# Designing a nanobody against a uracil-DNA glycosylase-like protein

The target is a uracil-DNA glycosylase-like domain-containing protein from Gammaproteobacteria.

Target sequence: MNVLDEIRQCRICHDSLPLGANPTIQGNNNARILIAGQAPSKNVHLTNKPFNDASGVRLRSWLNVDEESFYNPNIFAIVPMAFCYPGKGKSGDLAPPSICAQTWREELLNYFNQIELTIVIGQYAQHYHFTNFISVTEQTKQWEILLPKMIALPHPSPRNRHWLQKNTWFERDVIPTLQTTTHKIITKIK

Starting nanobody, numbered sequentially rather than by an antibody scheme: QVQLVESGGGLVQAGGSLRLSCAASGSGGRSANMGWYRQAPGKQRDFLAVIWDGGDTKYADSVKGRFTISRDNAKNTAYLQMNSLKVEDTAVYYCAAAAVGFTIDIYWGQGTQVTVSS

This is the structural model for those sequences.
């Protein structure tokens, strides 16, 4: 039984989560692109399908990938900081519980040993993956020196439209390069 | 920890040339992307050039054709050859390195002043 199977059986947080434990994770050790997300939304919890929500539509548009490629576990590992829906706060979903990454994340990242690009979405994943993290905006501005191995993105949630309106350079300059990098990796697999 | 030390800055006439060096030292810093940025007075730090671990390069449009980034992996050093310098190129020039791993650190040098006189 591999680490993914163990994670899918995890019930550590079951009694503290509003909808119980239902871990959502995608990938296998052939995956070449790792998406480090935040945590499942309520709809992801209900369907057990990563990014099966409006954020996922925007993310797939940013990568210029169709659902067939995005949900191919030999291409994309989708590994949020927490695997279970954390519940609702005042202005969105609650933060991912830290125990989830403390328990699983190092072993999980070692399991994905063929990753060519790590896409780090939002402040919680960026706090983990970047030692000197200051802000999503500053980390996202560093795409030129981080690619092709890593990139920081703002969260693709529709709630984040103000950030996108304020930071027009992101969709103009960052996204085309990300799409080219992603396409090169996918083409090599085929 | 990786430390980056820039050198080669100074005063130069418009139309002239300078070569900046960035020596990287410390453990764990090899196989890194290396890049050059600059910051003019009152402005944000701007990307100029990157040379990736595999040797591929990218340049900002403002310096393409005039600046050339290169590296010597044996010396763990990156270079920025700056030709046809303009007064507008006057800035503090910073070296950066991004090390490969599960986590990434971006390291910055202290900066070196380049002043282009008319």
């Amino acid at each position: 039984m591999n680490v993914l199977d163990e994670i899918r059986q995890c019930r550590i947080c079951h009694d503290s989560l509003p909808l119980g434990a239902n871990p959502t994770i995608q990938g296998n050790n052939n995956a070449r692109i790792l998406i480090a997300g935040q945590a499942p939304s309520k709809n992801v919890h209900l369907t057990n399908k990563p990014f099966n929500d409006a954020s996922g539509v925007r993310l797939r548009s940013w990568l210029n990938v169709d659902e067939e490629s995005f949900y191919n576990p030999n291409i994309f590992a989708i590994v949020p900081m927490a695997f279970c829906y954390p519940g609702k706060g005042k202005s969105g979903d609650l933060a991912p519980p830290s125990i989830c990454a403390q328990t699983w994340r190092e072993e999980l990242l070692n399991y994905f040993n063929q990753i060519e690009l790590t896409i780090v979405i939002g402040q919680y994943a960026q706090h983990y993956h970047f030692t000197n993290f200051i802000s999503v905006t500053e980390q996202t501005k560093q795409w030129e020196i981080l690619l092709p191995k890593m990139i920081a993105l703002p969260h693709p949630s529709p709630r984040n439209r103000h950030w996108l309106q304020k930071n027009t350079w992101f969709e103009r300059d960052v996204i085309p390069t990300l799409q080219t990098t992603t396409h090169k990796i996918i083409t090599k697999i085929k | 920890q990786v430390q980056l030390v820039e050198s080669g800055g100074g005063l130069v006439q418009a139309g002239g040339s300078l070569r900046l060096s960035c020596a990287a030292s410390g453990s764990g810093g090899r196989s890194a992307n290396m890049g050059w940025y600059r910051q003019a007075p009152g402005k944000q730090r701007d990307f100029l050039a990157v040379i990736w671990d595999g040797g591929d390069t990218k340049y900002a449009d403002s310096v393409k054709g005039r600046f050339t980034i290169s590296r010597d992996n044996a010396k763990n050093t990156a270079y920025l050859q700056m030709n046809s310098l303009k007064v507008e190129d006057t800035a503090v020039y910073y070296c950066a390195a991004a090390a490969v791993g599960f986590t990434i650190d971006i390291y910055w040098g202290q900066g070196t002043q380049v002043t282009v006189s008319s």

All structures and binding outcomes here are computed from models of the two proteins together, not measured.

1. Q: The starting nanobody is the first parent. Its T103, in the CDR3 loop, rests against target H129. What does T103S do?
A: Computed binding stays about the same, and the parent is kept. Serine only grazes target T131, while binder F102 loses its contact with target L109 and its backbone hydrogen bond to H129. The threonine methyl group appears to matter little overall.

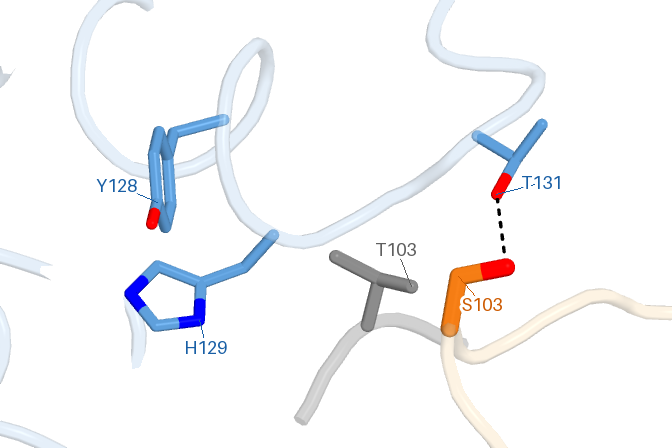
T103S near target Y128, H129 and T131, with the old side chain in gray, the new one in orange and target residues in blue. Dashes in these pictures mark polar contacts in a single prediction; the description keeps to bonds found in a majority of the models.

2. Q: Binder A96, at the base of CDR3, just reaches target I145. How does A96K fare?
A: It is predicted to bind about as well as the parent and is not carried forward. Lysine lies against target I145 and hydrogen-bonds to Q142. Binder F102, D105 and I106 each give up some contact, which may cancel that gain.

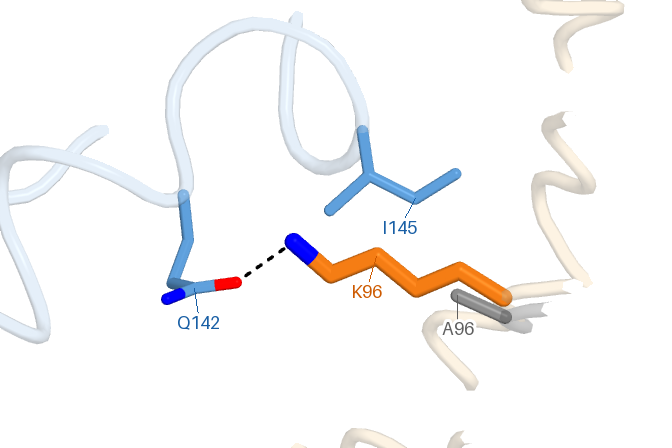
A96K with target Q142 and I145.

3. Q: In CDR1, N33 touches target I145 and hydrogen-bonds to the backbone of I145 and L147, while binder G35 brushes I145. What follows from N33F/G35A?
A: The design is predicted to bind far worse, so the parent stays. No reliable binding arrangement emerges to inspect. Phenylalanine is bulky and cannot make asparagine's side-chain hydrogen bonds, a plausible cause, but its effect cannot be separated from that of G35A.

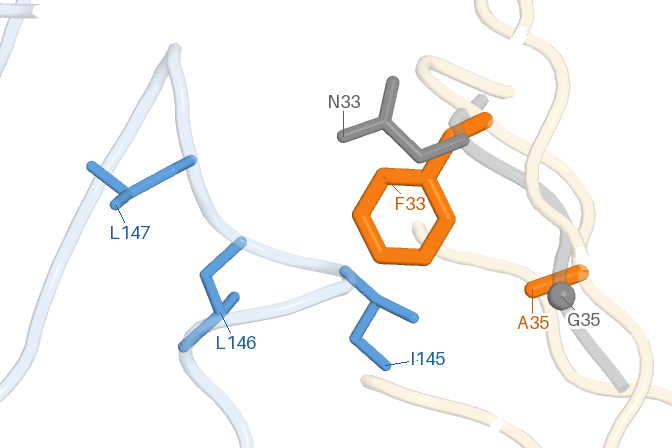
N33F/G35A with target I145, L146 and L147.

4. Q: W52 in CDR2 lies against target L147 and P148 and hydrogen-bonds to the backbone of E144 and L147. A98 in CDR3 touches target I145. What happens with W52V/A98W?
A: Computed binding drops sharply, and the pair is discarded. The model cannot place this nanobody with confidence. Valine removes a broad ring and a hydrogen-bond donor, while tryptophan may not fit beside target I145. Either or both could be responsible.

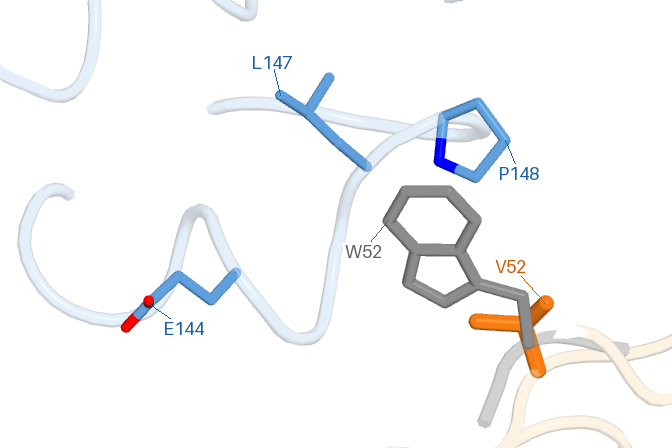
W52V with target E144, L147 and P148.

5. Q: V50 in CDR2 contacts target I145, and D105 in CDR3 touches and hydrogen-bonds to target T131. How does V50M/D105H compare with the parent?
A: It is predicted to destabilize the complex and is not kept. Methionine still meets target I145, histidine keeps the bond to T131 and leans on N132, and binder I106 gains a backbone hydrogen bond to target N132. These contacts do not explain the loss, although a more flexible side chain or the missing negative charge might contribute.

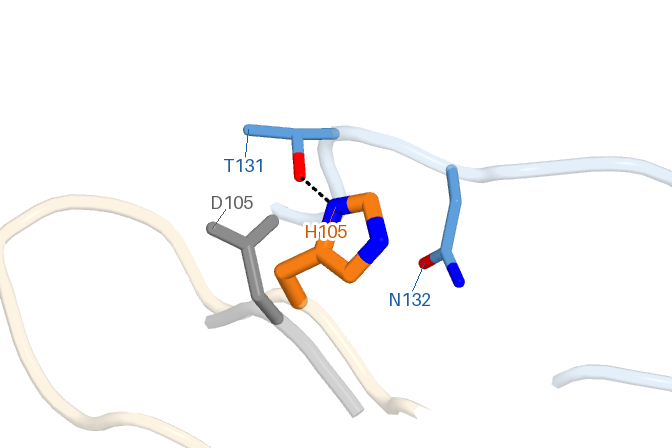
D105H with target T131 and N132.

6. Q: I104 in CDR3 pairs its backbone with that of target H129 and T131 and sits against F130, L146 and M150. What is the effect of I104Q?
A: Predicted binding is essentially unchanged, and the parent remains. Glutamine keeps the backbone hydrogen bonds and still meets target L146 and M150, though not F130. Binder K58 now touches target W143, and binder D105 bonds to the target T131 backbone. The position seems not to require a fully hydrophobic side chain, perhaps because its backbone does much of the work.

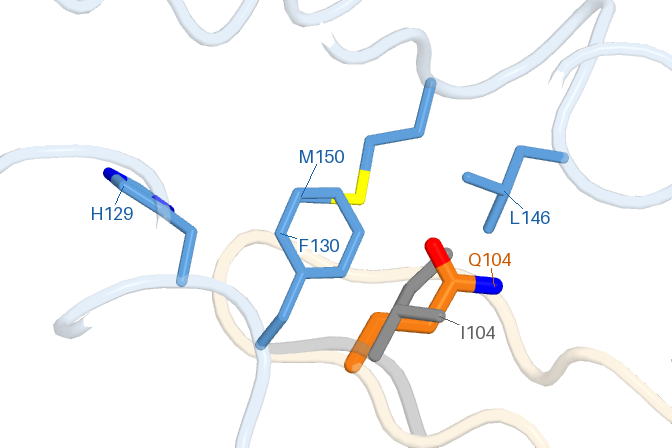
I104Q with target H129, F130, L146 and M150.

7. Q: In CDR3, T103 touches target H129, and binder I106 touches target Q142 and L146. What does T103H/I106L bring?
A: Computed binding holds level, so neither substitution is adopted here. Histidine rests on target Y128 and hydrogen-bonds to its backbone. Leucine keeps target Q142 but trades L146 for I145, and binder D105 no longer presses against target T131. Gains and losses may balance.

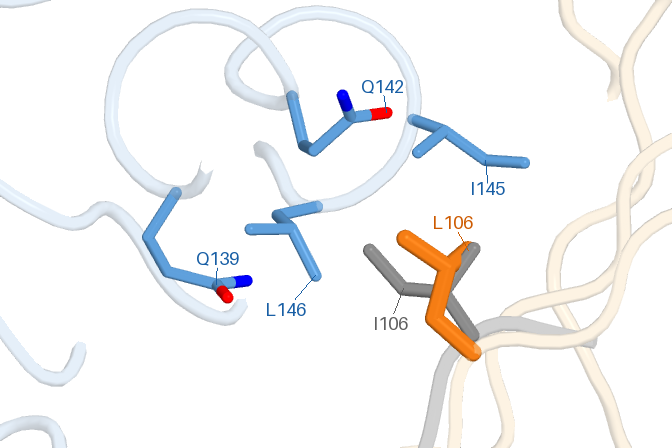
I106L with target Q139, Q142, I145 and L146.

8. Q: V50 in CDR2 sits against target I145, which A97 in CDR3 only skims. How does V50F/A97V turn out?
A: It is predicted to destabilize the complex greatly, and the parent stands. The modelled placement is too uncertain to show new contacts. Both substitutions add bulk near target I145, so crowding is a reasonable guess, though neither can be blamed alone.

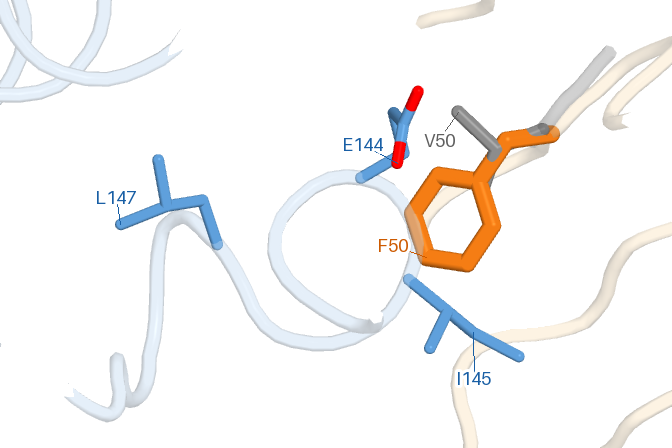
V50F with target E144, I145 and L147.

9. Q: W52 in CDR2 covers target L147 and P148 and bonds to the backbone of E144 and L147, while T103 in CDR3 meets target H129. What about W52Y/T103H?
A: This design is predicted to bind better and becomes the parent. Tyrosine preserves the contacts with target L147 and P148 and the bond to the E144 backbone, but not the bond to L147. Histidine again touches target Y128 and bonds to its backbone. Unlike valine, tyrosine still offers an aromatic face and a donor, which probably suits this patch of nonpolar side chains and accessible backbone. The credit belongs to the pair, since neither substitution is tested alone.

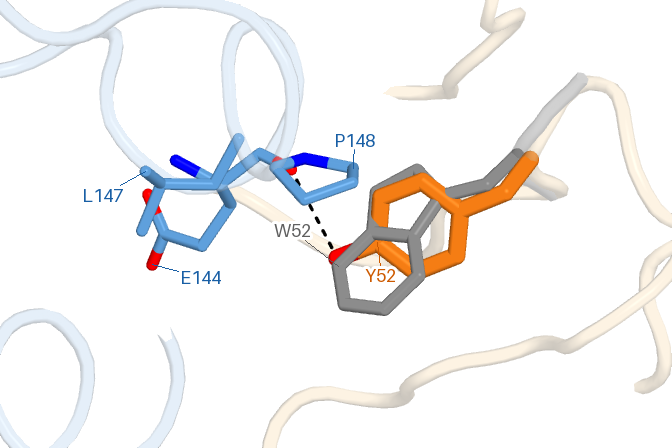
W52Y with target E144, L147 and P148.

10. Q: In the new parent's CDR3, F102 touches target L109 and makes a backbone hydrogen bond to H129, while binder H103 engages target Y128. What does F102L/H103T do?
A: Predicted stability hardly moves, and the parent is retained. Leucine makes only glancing contact with target E106, L109, N110 and H129, and threonine returns to H129. This hints that binder H103 is not essential to the previous gain, although F102L clouds the comparison.

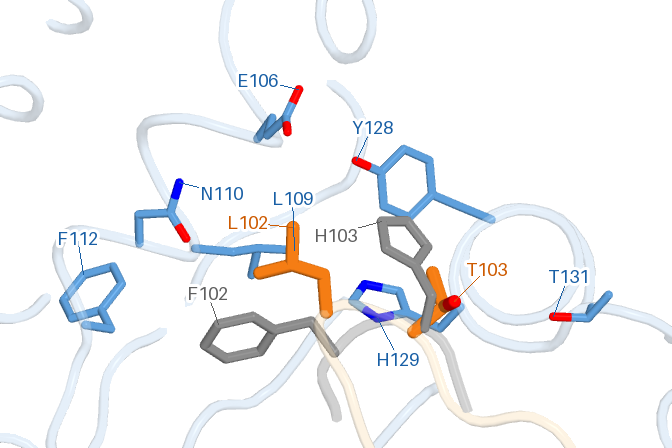
F102L/H103T with target residues including E106, L109, N110, Y128 and H129.

11. Q: With binder F102 again resting on target L109 and bonding through its backbone to H129, what comes of F102Y?
A: The design is predicted to bind much like the parent, which stays. Tyrosine keeps the contact with target L109, but the backbone bond is absent. Its added hydroxyl finds no evident partner, which may be why it brings no advantage.

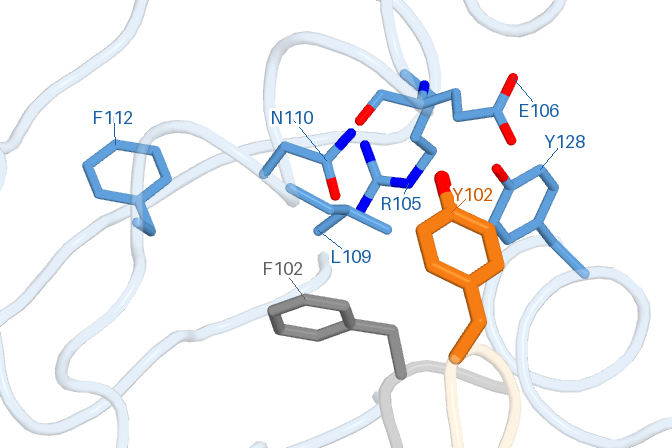
F102Y with target R105, E106, L109, N110, F112 and Y128.

12. Q: Binder F102 contacts target L109 and H129. Further along CDR3, I104 now rests on target F130 and M150 and pairs with the backbone of H129 and T131. How does F102H/I104T fare?
A: Computed binding goes up, and both substitutions pass into the parent. Histidine keeps the old contacts and adds target N110. Threonine preserves isoleucine's backbone pairing and side-chain contacts, and binder V100 now reaches target M150. A polar ring may suit the partly polar helix surface, and a smaller residue at 104 may let the loop settle closer, but their separate shares are unknown.

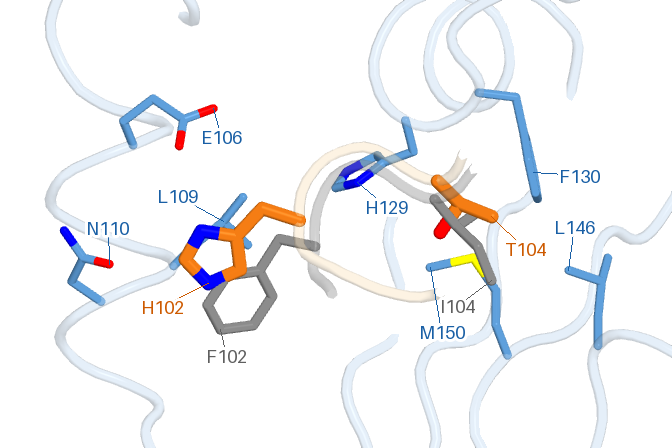
F102H/I104T with target E106, L109, N110, H129, F130, L146 and M150.

13. Q: Binder T104 touches target F130 and M150 while its backbone pairs with H129 and T131. What is the result of T104L?
A: It is predicted to bind worse, so threonine stays. Leucine keeps those interactions and adds target L146, and binder N33 regains a bond to the target L147 backbone. However, binder V100 loses target M150. The larger side chain may push the neighbouring part of CDR3 away, costing more than the added contacts return.

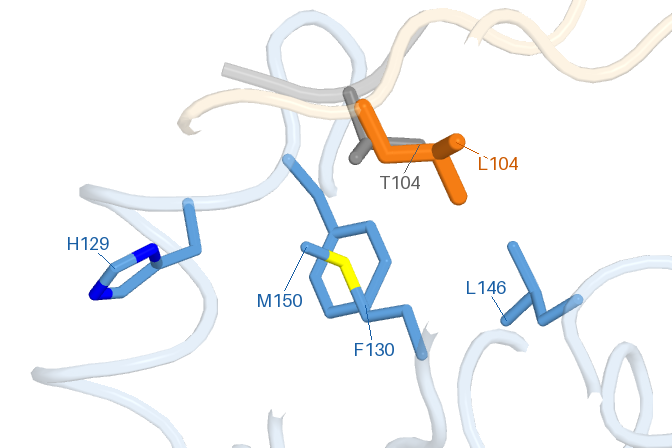
T104L with target H129, F130, L146 and M150.

14. Q: G35 in CDR1 makes only faint contact with target I145. What does G35S change?
A: Computed binding is about the same, and glycine is kept. Serine sits more fully against target I145. There seems to be room for a small side chain here, but little reward for filling it.

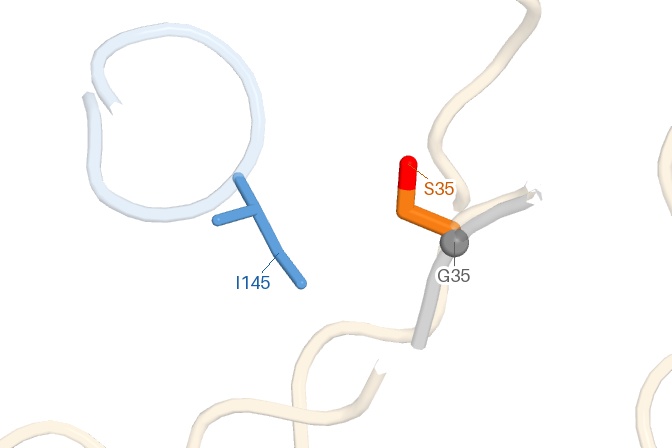
G35S with target I145.

15. Q: Binder T104 still lies against target F130 and M150, with its backbone bonded to H129 and T131. How does T104M, with its flexible, unbranched side chain, behave?
A: Computed binding goes down, and the parent is unchanged. Like leucine, methionine keeps the existing interactions and reaches target L146. Again binder N33 bonds to target L147, and binder V100 loses target M150. The repeated pattern suggests that short, branched threonine fits this loop better than longer hydrophobic residues do.

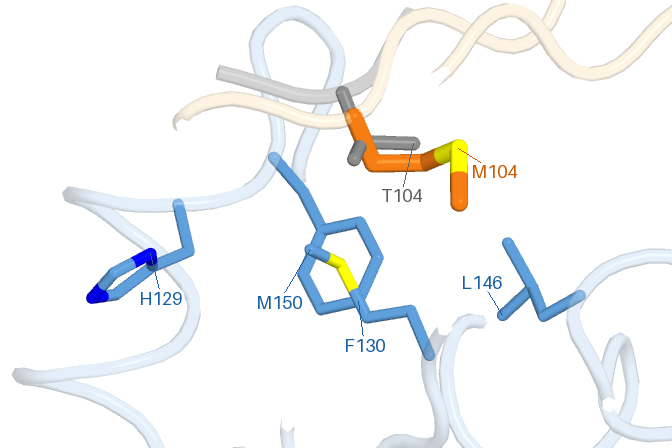
T104M with target H129, F130, L146 and M150.

16. Q: V100 in CDR3 lies against target K149 and M150. What happens with V100I?
A: The substitution is predicted to stabilize the complex and is carried forward. Isoleucine keeps target K149 and M150 and also reaches L146. As the only change, it earns the credit, probably because its extra carbon buries more hydrophobic surface without sacrificing the M150 contact.

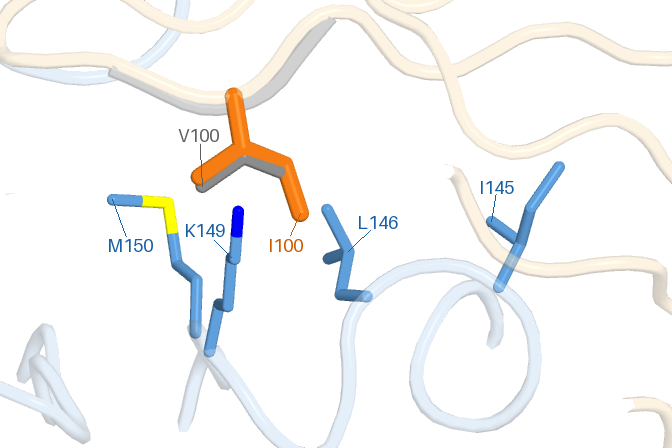
V100I with target I145, L146, K149 and M150.

The best design overall is W52Y/V100I/F102H/T103H/I104T. It is predicted to bind far better than the starting nanobody, and its interface is modelled with confidence.

Final sequence: QVQLVESGGGLVQAGGSLRLSCAASGSGGRSANMGWYRQAPGKQRDFLAVIYDGGDTKYADSVKGRFTISRDNAKNTAYLQMNSLKVEDTAVYYCAAAAIGHHTDIYWGQGTQVTVSS

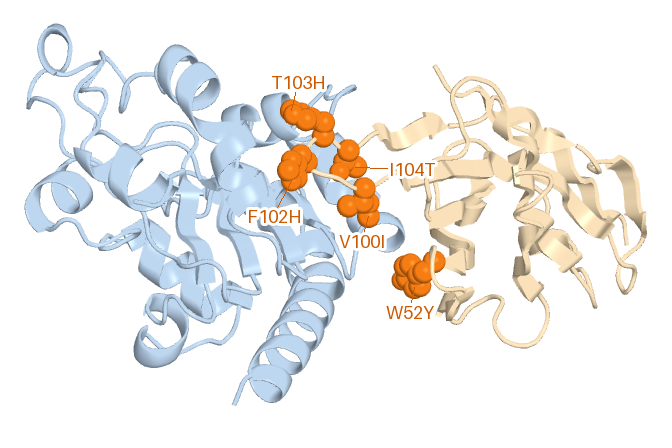
The whole final complex, with the target in pale blue, the binder in pale orange and the side chains that differ from the start as orange spheres.

The predictions favor a binder that fits closely around target I145 and runs CDR3 along target H129 to T131. Around I145, the best design keeps compact binder residues at V50 and A98, with N33 supplying an amide that bonds to the target backbone. Binder position 52 appears to suit an aromatic ring, with tyrosine resting on target P148 in the final model. Framework residues F47 and W108 flank the site, touching target E144 and Q142 respectively.

In CDR3, the predictions favor hydrophobic isoleucine at 100, against target L146, K149 and M150, and short threonine at 104, where the backbones pair. Histidines at binder 102 and 103 both hydrogen-bond to target E106 in the final model, although these positions tolerate other residues. Binder D105 provides a polar partner for target T131, and binder I106 a nonpolar surface for target F130, Q142 and L146.

The predictions disfavor leucine or methionine at binder 104 and the V50M/D105H pair. Above all, they argue against new bulk near target I145: every design with a large predicted loss puts an aromatic ring at binder 33, 50 or 98, though always alongside a second substitution.